Biochemist: The target is a B5 domain-containing protein from Bacteroidota, possibly just one domain of it.

Its sequence is: MVEVFKTNVNRREHAHMFLTQMHRIYADYKANFDLEDCDRILRVECISGTVNPSTVINLLKKSGFEGEVLTDDVIIPKYRPDQCQHLSSPFAI

The starting design, an 81-residue minibinder, is: GFEKIVQKYKESPPVEGVEIVYARPMIFDNMVMIRFRFRYGDKEVRVYFYIPKELFESNEEYLRRVILEAMEYARDKLARQ

Predicted structure:
């Protein structure tokens, strides 16, 4: 399960410290920042279950930052490639 | 790859009236989350597309189709407003 957060974290050293603290407390959470995104995105994945958004937001607040769940639509594309692209029946070539 | 396709679609948009304002992949583990921002007329929309990393890295046709689908999403959503 993956959750995405908008944050105000804008320095790499702060991002690193936060990720280290998060992993120490929640060993089964995997996370990374995209600080070049205009919303300074934090992605959090729980390997063994679901991500509790309130937990992540509260940890951000305790660390001196702000965070909220990103409300933009998240879409899985409808287009499905052939399972085996190297299998060809590309007679359409 | 991805950046080349995005640049081509900015220069010659395959979906009439839809402009790619922003397209940025966020790569993690076995997945990629691509943030798009599109303009259609005087309106904009933001959307994430969530795809397998293997396909993002190795399947150019898949990428072209995903970006096309995202542009159609933007047109359809913004045309209804």
């Amino acid at each position: 399960m993956v959750e995405v957060f908008k944050t105000n974290v804008n320095r790499r050293e702060h991002a690193h410290m936060f990720l280290t603290q998060m992993h120490r407390i929640y060993a089964d959470y995997k996370a990374n920042f995209d600080l070049e995104d205009c919303d300074r995105i934090l992605r959090v994945e729980c390997i063994s279950g679901t991500v509790n958004p309130s937990t992540v937001i509260n940890l951000l607040k305790k660390s001196g930052f702000e965070g909220e769940v990103l409300t933009d639509d998240v879409i899985i594309p409808k287009y499905r490639p052939d399972q085996c692209q190297h299998l060809s029946s590309p007679f359409a070539i | 790859g991805f950046e080349k396709i995005v640049q081509k679609y900015k220069e010659s948009p395959p979906v009439e009236g839809v402009e790619i304002v922003y397209a940025r992949p966020m790569i993690f583990d076995n997945m990629v989350m691509i943030r798009f921002r599109f303009r259609y007329g005087d309106k904009e929309v933001r959307v994430y597309f969530y795809i397998p990393k293997e396909l993002f890295e190795s399947n150019e046709e898949y990428l072209r189709r995903v970006i096309l689908e995202a542009m159609e999403y933007a047109r359809d959503k913004l045309a209804r407003q």

How does it sit?

Structural biologist: The structures and binding effects here all come from computation, not measurement. The binder's third strand pairs with the target backbone at D73 and I75. Binder arginines R24, R35 and R46 meet the target's acidic D34, E36, D37, D39 and D72, while binder M26, F28 and M33 lie on the target's sheet. The binder's third helix follows the target loop from D73 to P81. Each mutant is built on the best design so far, the baseline, and compared with it.

Biochemist: Which direction does affinity move with Y48M+Y73T?

Structural biologist: It is predicted to stay about level. Binder M48 keeps the backbone hydrogen bonds and most of the tyrosine's packing, losing target I41. Binder T73 gives up a hydrogen bond to target D73 and only grazes I75. The preserved strand pairing may explain the tolerance. Neither mutation is kept.

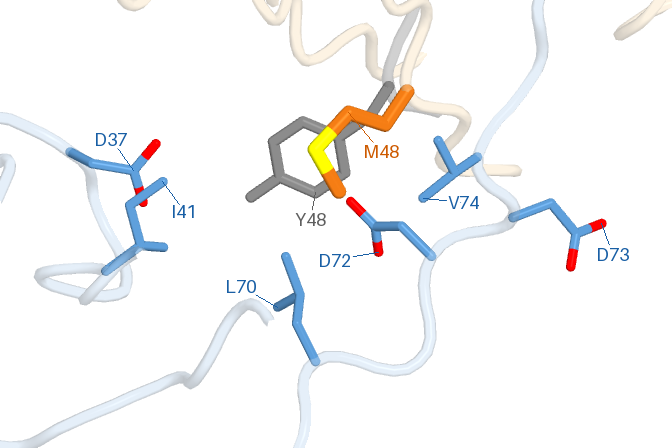
Y48M, with the old side chain gray, the new one orange, and target residues including I41, L70 and V74 blue. Dashes in these pictures mark polar contacts in a single prediction; the text counts only contacts that most of the models share.

Biochemist: Does P25H+K77Y compromise recognition of the target?

Structural biologist: Yes, predicted recognition suffers. Binder P25 has no steady target contact, whereas K77 forms a salt bridge with target D73 that tyrosine cannot make. The mutant has no reliable placement, so blaming that lost charge is only a guess. The baseline stands.

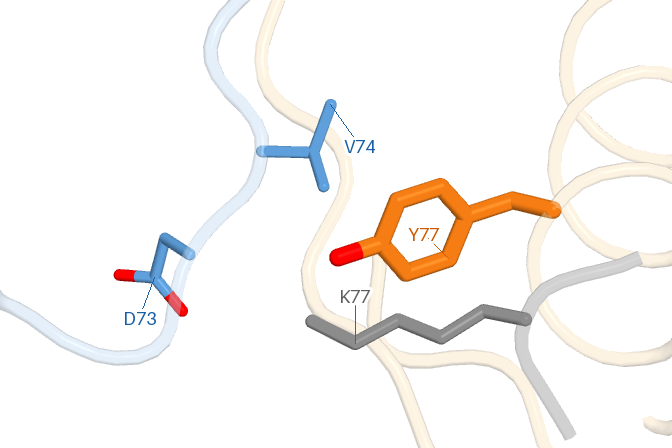
K77Y beside target D73 and V74.

Biochemist: Any binding benefit from V47T?

Structural biologist: Yes, a large predicted benefit. On the third strand, valine touches target D73 and I75; threonine, similarly shaped but polar, keeps only I75. Elsewhere, binder Y22 gains contact with target C38 and binder R24 with target D37, while losses include binder R46's salt bridge to target D72. The binder may settle differently, but the local contacts don't explain so large a gain. V47T enters the baseline.

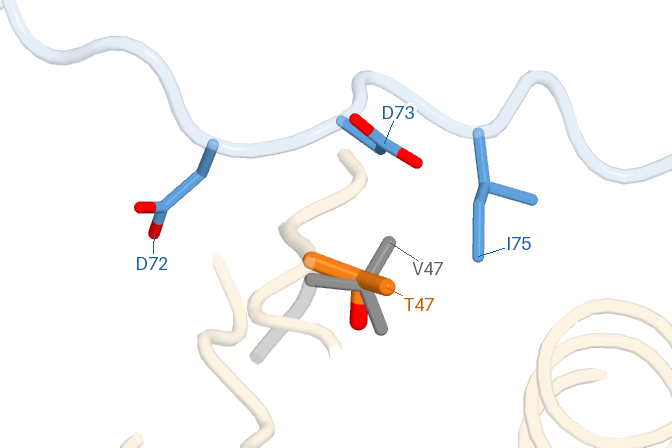
V47T with target D72, D73 and I75.

Biochemist: Would M31R+M33F tighten or loosen the grip?

Structural biologist: Loosen it greatly, by prediction. Both sit on the binder's second strand. Position 31 trades packing on target P90 for a salt bridge with E45, and position 33 shifts from target V4 and I41 to V2 and R43. Binder Y22 also leaves target C38. The rigid ring may fit poorly, though this pair alone can't assign blame. It is dropped.

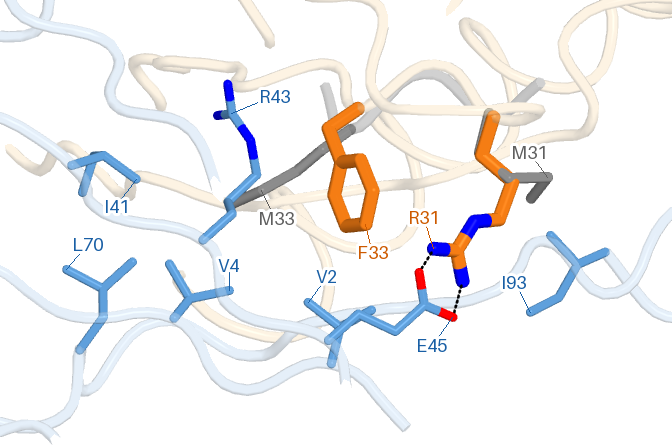
M31R+M33F near target V2, V4, I41, R43 and E45.

Biochemist: What's the binding verdict on R65E?

Structural biologist: Indifferent: no real predicted change. Either side chain on the binder's third helix rests against target Y79, and binder E61 adds a hydrogen bond to that tyrosine. Charge seems to matter little here. The baseline keeps R65.

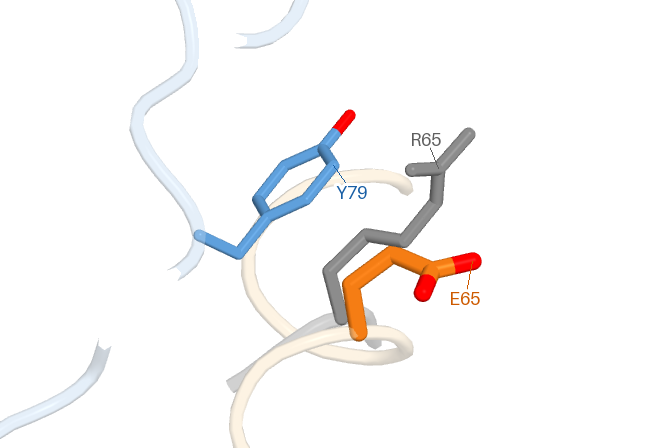
R65E next to target Y79.

Biochemist: Which way does affinity go with M33L+R35N?

Structural biologist: Sharply downward, in the prediction. Binder R35, on the second strand, forms salt bridges with target D37, D39 and D72; the short, neutral asparagine manages only a hydrogen bond to D37. Binder L33 retains target V4 but loses I41. Removing a positive charge from that acidic cluster is a plausible cause, though leucine may contribute. Neither is kept.

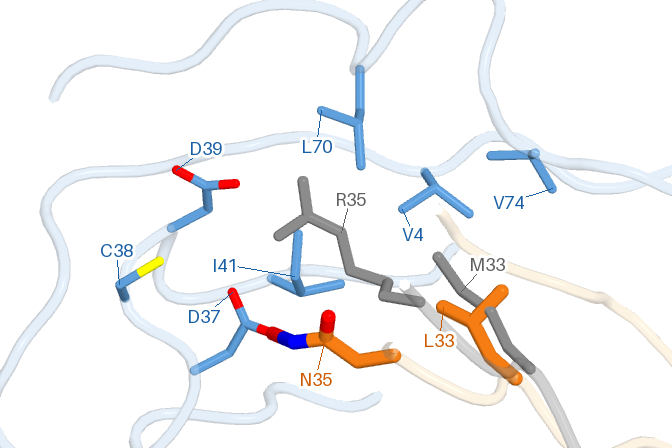
M33L+R35N with target V4, D37, D39 and I41.

Biochemist: Is recognition compromised by R35I+Y48K?

Structural biologist: Yes, it is predicted to suffer badly, and no dependable complex emerges. Isoleucine cannot replace binder R35's salt bridges, and lysine puts a charge where binder Y48 lies against target L70, D72 and V74. Either could be responsible, and the baseline is unchanged.

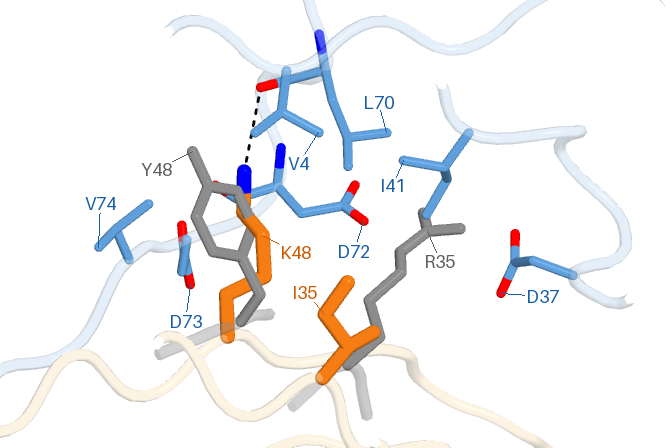
R35I+Y48K among target D37, I41, L70, D72 and V74.

Biochemist: Does M33F alone bring any benefit?

Structural biologist: None. It's a large predicted liability. The ring keeps target V4 but exchanges I41 for R43, and binder Y22 loses its hydrogen bonds to target D37 and C38. Flexible methionine probably fits this part of the sheet better, so it stays. M33F could therefore account for the earlier result with M31R.

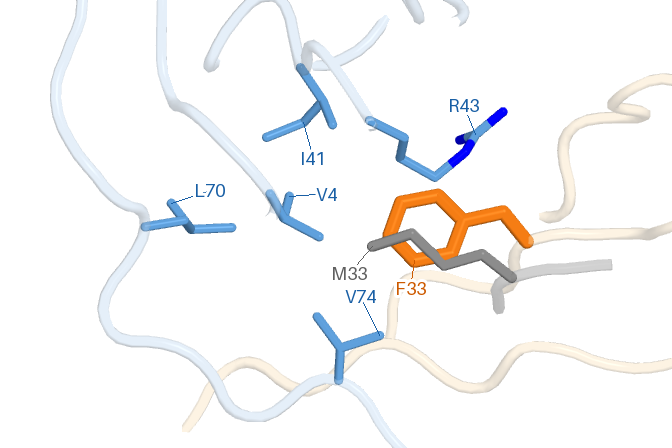
M33F beside target V4, I41 and R43.

Biochemist: Would Y48A+E69V make the grip tighter or looser?

Structural biologist: Much looser is the expectation, with the binder's position left uncertain. Alanine removes the ring that covers target L70 and V74. Binder E69, on the third helix, hydrogen-bonds to the backbone of target K78 and Y79, which valine's side chain cannot do. Both losses could matter, and neither mutation is retained.

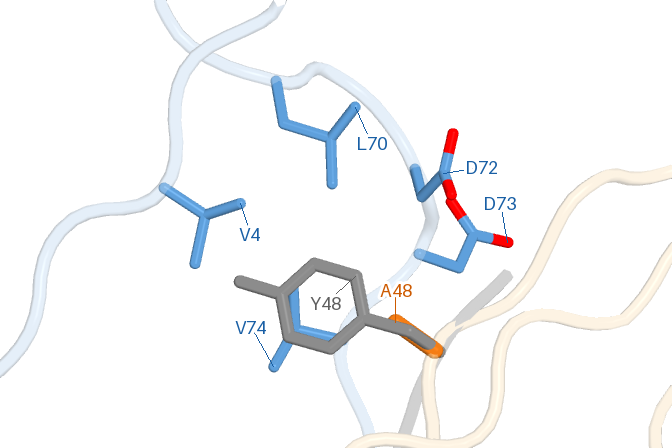
Y48A with target L70, D72 and V74.

Biochemist: What's the verdict on F28I+R65Y?

Structural biologist: Unfavorable: much weaker predicted binding. In the baseline, binder F28 on the first strand lies against target R43, and binder R65 against target Y79. The mutant's contacts can't be trusted. Position 65 tolerates glutamate, which casts suspicion on losing the F28 ring, but tyrosine needn't behave like glutamate. The baseline holds.

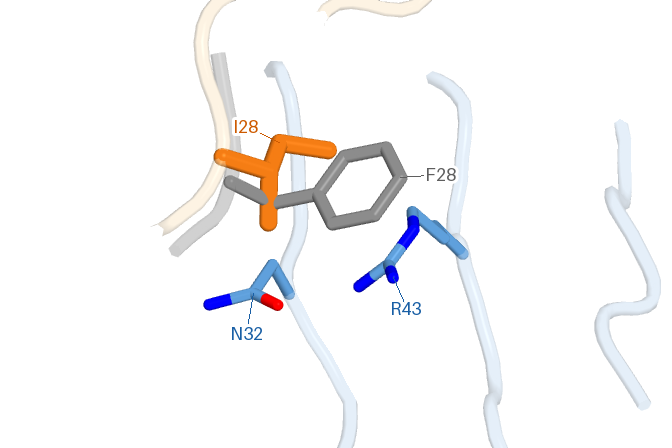
F28I near target N32 and R43.

Biochemist: Where does affinity move with F28Y+E54K?

Structural biologist: Far downward, as computed, with no convincing arrangement of the two chains. Binder E54, on the second helix, has no steady target contact, so the added hydroxyl near target R43 is a suspect. The charge reversal could still act indirectly. Both are set aside.

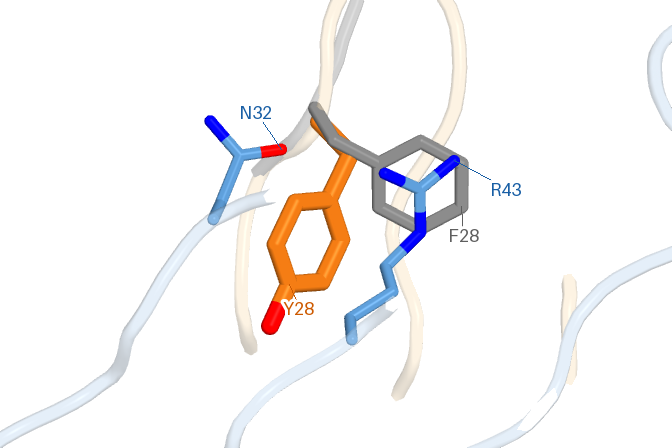
F28Y alongside target N32 and R43.

Biochemist: Does R24Y+M26Y compromise recognition?

Structural biologist: Yes, severely, according to the prediction. On the first strand, binder R24 forms salt bridges with target D34 and E36, while binder M26 lies on target N32, D34 and I41. Two tyrosines remove a charge and may crowd that surface, though the mutant can't be placed well enough to tell. Neither is adopted.

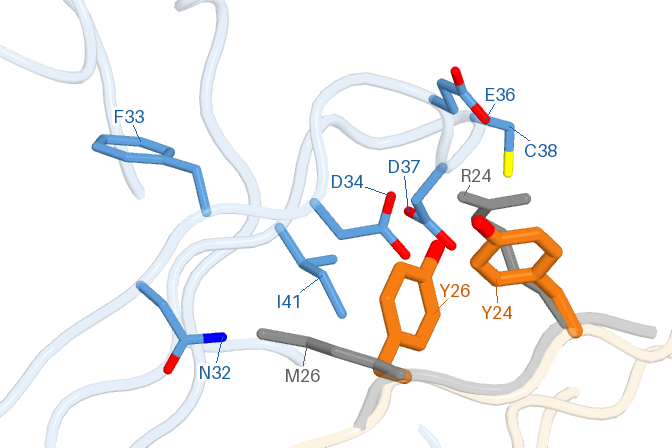
R24Y+M26Y laid onto the earlier design's pose, with target N32, D34, E36 and I41.

Biochemist: Any benefit from M26A+M31R?

Structural biologist: Yes, a predicted benefit. Binder A26 gives up methionine's packing and merely brushes target D34 and R43, while R31 swaps contact with target P90 for a salt bridge to E45. Binder I27 gains a backbone hydrogen bond to target N32, and binder F28 reaches target V2 and K30. A smaller residue may let the first strand settle closer, but the credit can't be divided. Both join V47T in the baseline.

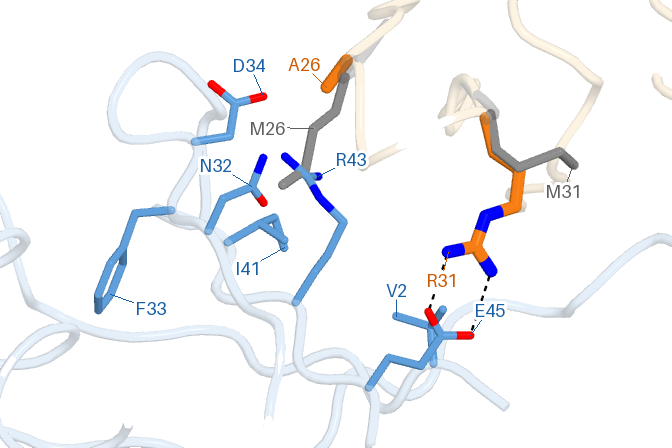
M26A+M31R with target N32, D34, R43 and E45.

Biochemist: Would F49W tighten or loosen the hold?

Structural biologist: Loosen it considerably, as modelled. This third-strand residue keeps target I75 and P77 and adds I76, but binder Y22, R24 and Y48 lose packing on target C38, D37 and D72, respectively. The larger ring may gain local contact by shifting the rest of the interface. F49 stays.

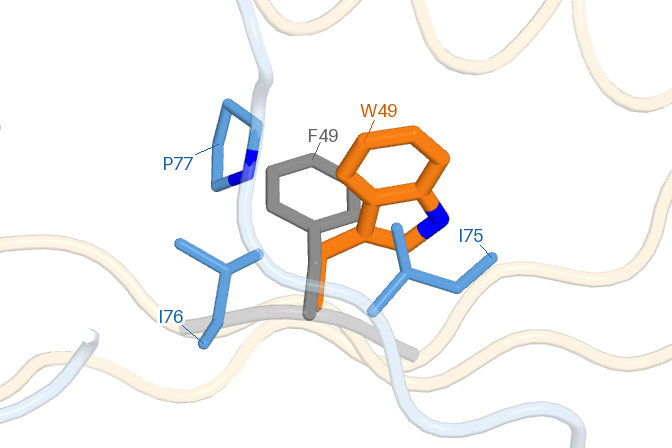
F49W against target I75, I76 and P77.

Biochemist: And the binding verdict on A26Q?

Structural biologist: Unfavorable: binding is expected to be far weaker, and no clear docking emerges. Alanine only skims target D34 and R43. Size alone is an unlikely explanation, since methionine is accommodated here; perhaps glutamine's polar amide is costly to bury. The baseline keeps A26.

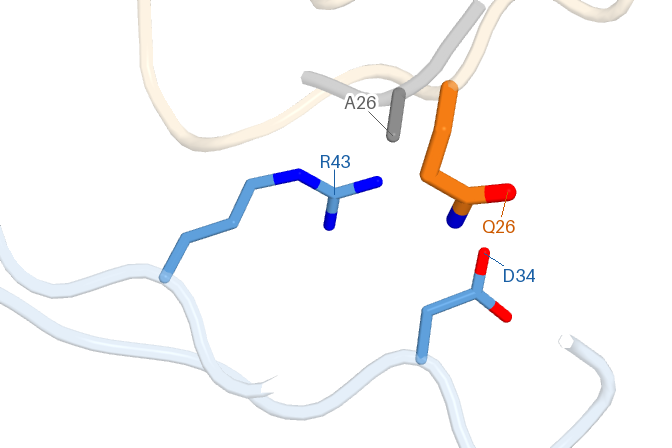
A26Q near target D34 and R43.

Biochemist: Which direction does affinity take with K4R+Y50F?

Structural biologist: Upward, by prediction. Binder position 4, on the first helix, makes no steady target contact either way. On the third strand, Y50 touches target V2, whereas F50 also reaches target V4 and R43, although binder Y22 loses packing on target C38. Shedding the hydroxyl plausibly suits this largely nonpolar patch, but K4R may contribute. Both are carried forward.

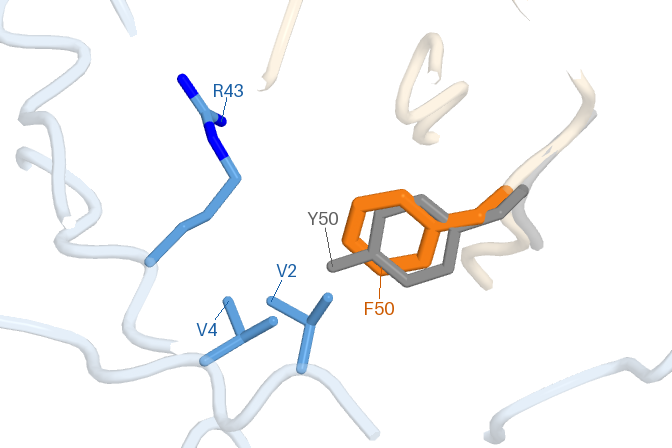
Y50F with target V2, V4 and R43.

Biochemist: Does D29A+V66F compromise recognition?

Structural biologist: Yes, predicted recognition falls steeply. Binder D29, in a loop, forms a salt bridge with target K30 while sitting near target E45. Alanine removes both that attraction and the possible repulsion. Binder F66 touches target P77 as valine does, but binder E69 loses packing on target Y79. The lost bridge or the extra bulk on the helix could be responsible. Neither is kept.

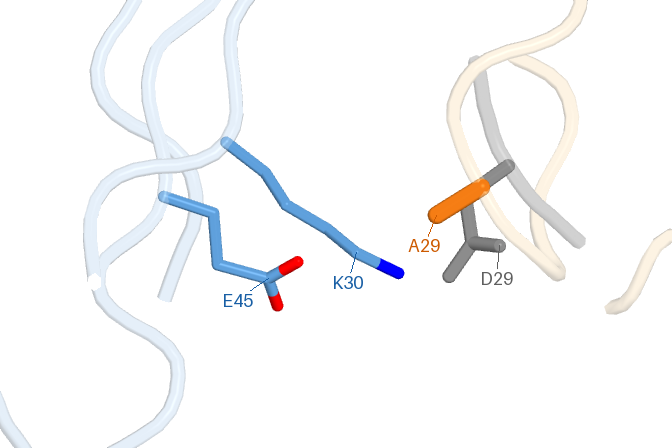
D29A beside target K30 and E45.

Biochemist: Which design comes out best overall?

Structural biologist: The one carrying K4R+M26A+M31R+V47T+Y50F. It is predicted to bind far better than the start, with a confidently modelled interface.

Its sequence is: GFERIVQKYKESPPVEGVEIVYARPAIFDNRVMIRFRFRYGDKEVRTYFFIPKELFESNEEYLRRVILEAMEYARDKLARQ

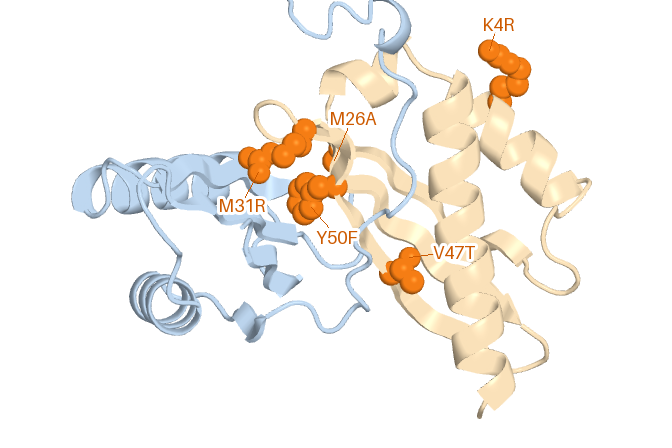
The whole final complex, with the target pale blue, the binder pale orange, and side chains that differ from the start as orange spheres.

Biochemist: So what does this target want from a binder?

Structural biologist: The predictions favor a strand paired with the target backbone at D73 and I75, with threonine at binder position 47, the only gain traced to a single mutation. Around it, they favor complementary charges: binder R24, R35 and R46 facing the target's acidic cluster, R31 facing target E45, D29 facing target K30, and K77 facing target D73.

For packing, they favor binder F28, F50 and a flexible M33 over the target's sheet, with a small A26 alongside. Binder Y48 and F49 cover the target loop from L70 to P77, and binder E69 holds the backbone just beyond. Many of these preferences rest on paired mutations, so their individual weights are uncertain.

The clearest things to avoid are the bulkier rings of M33F and F49W, and glutamine at position 26. Mutants that replace the salt-bridging residues at 24, 29, 35 or 77 also fare poorly, whereas position 65 tolerates a charge reversal. An extra local contact is no guarantee of better predicted binding, so judge each side chain by how the whole interface fits around it.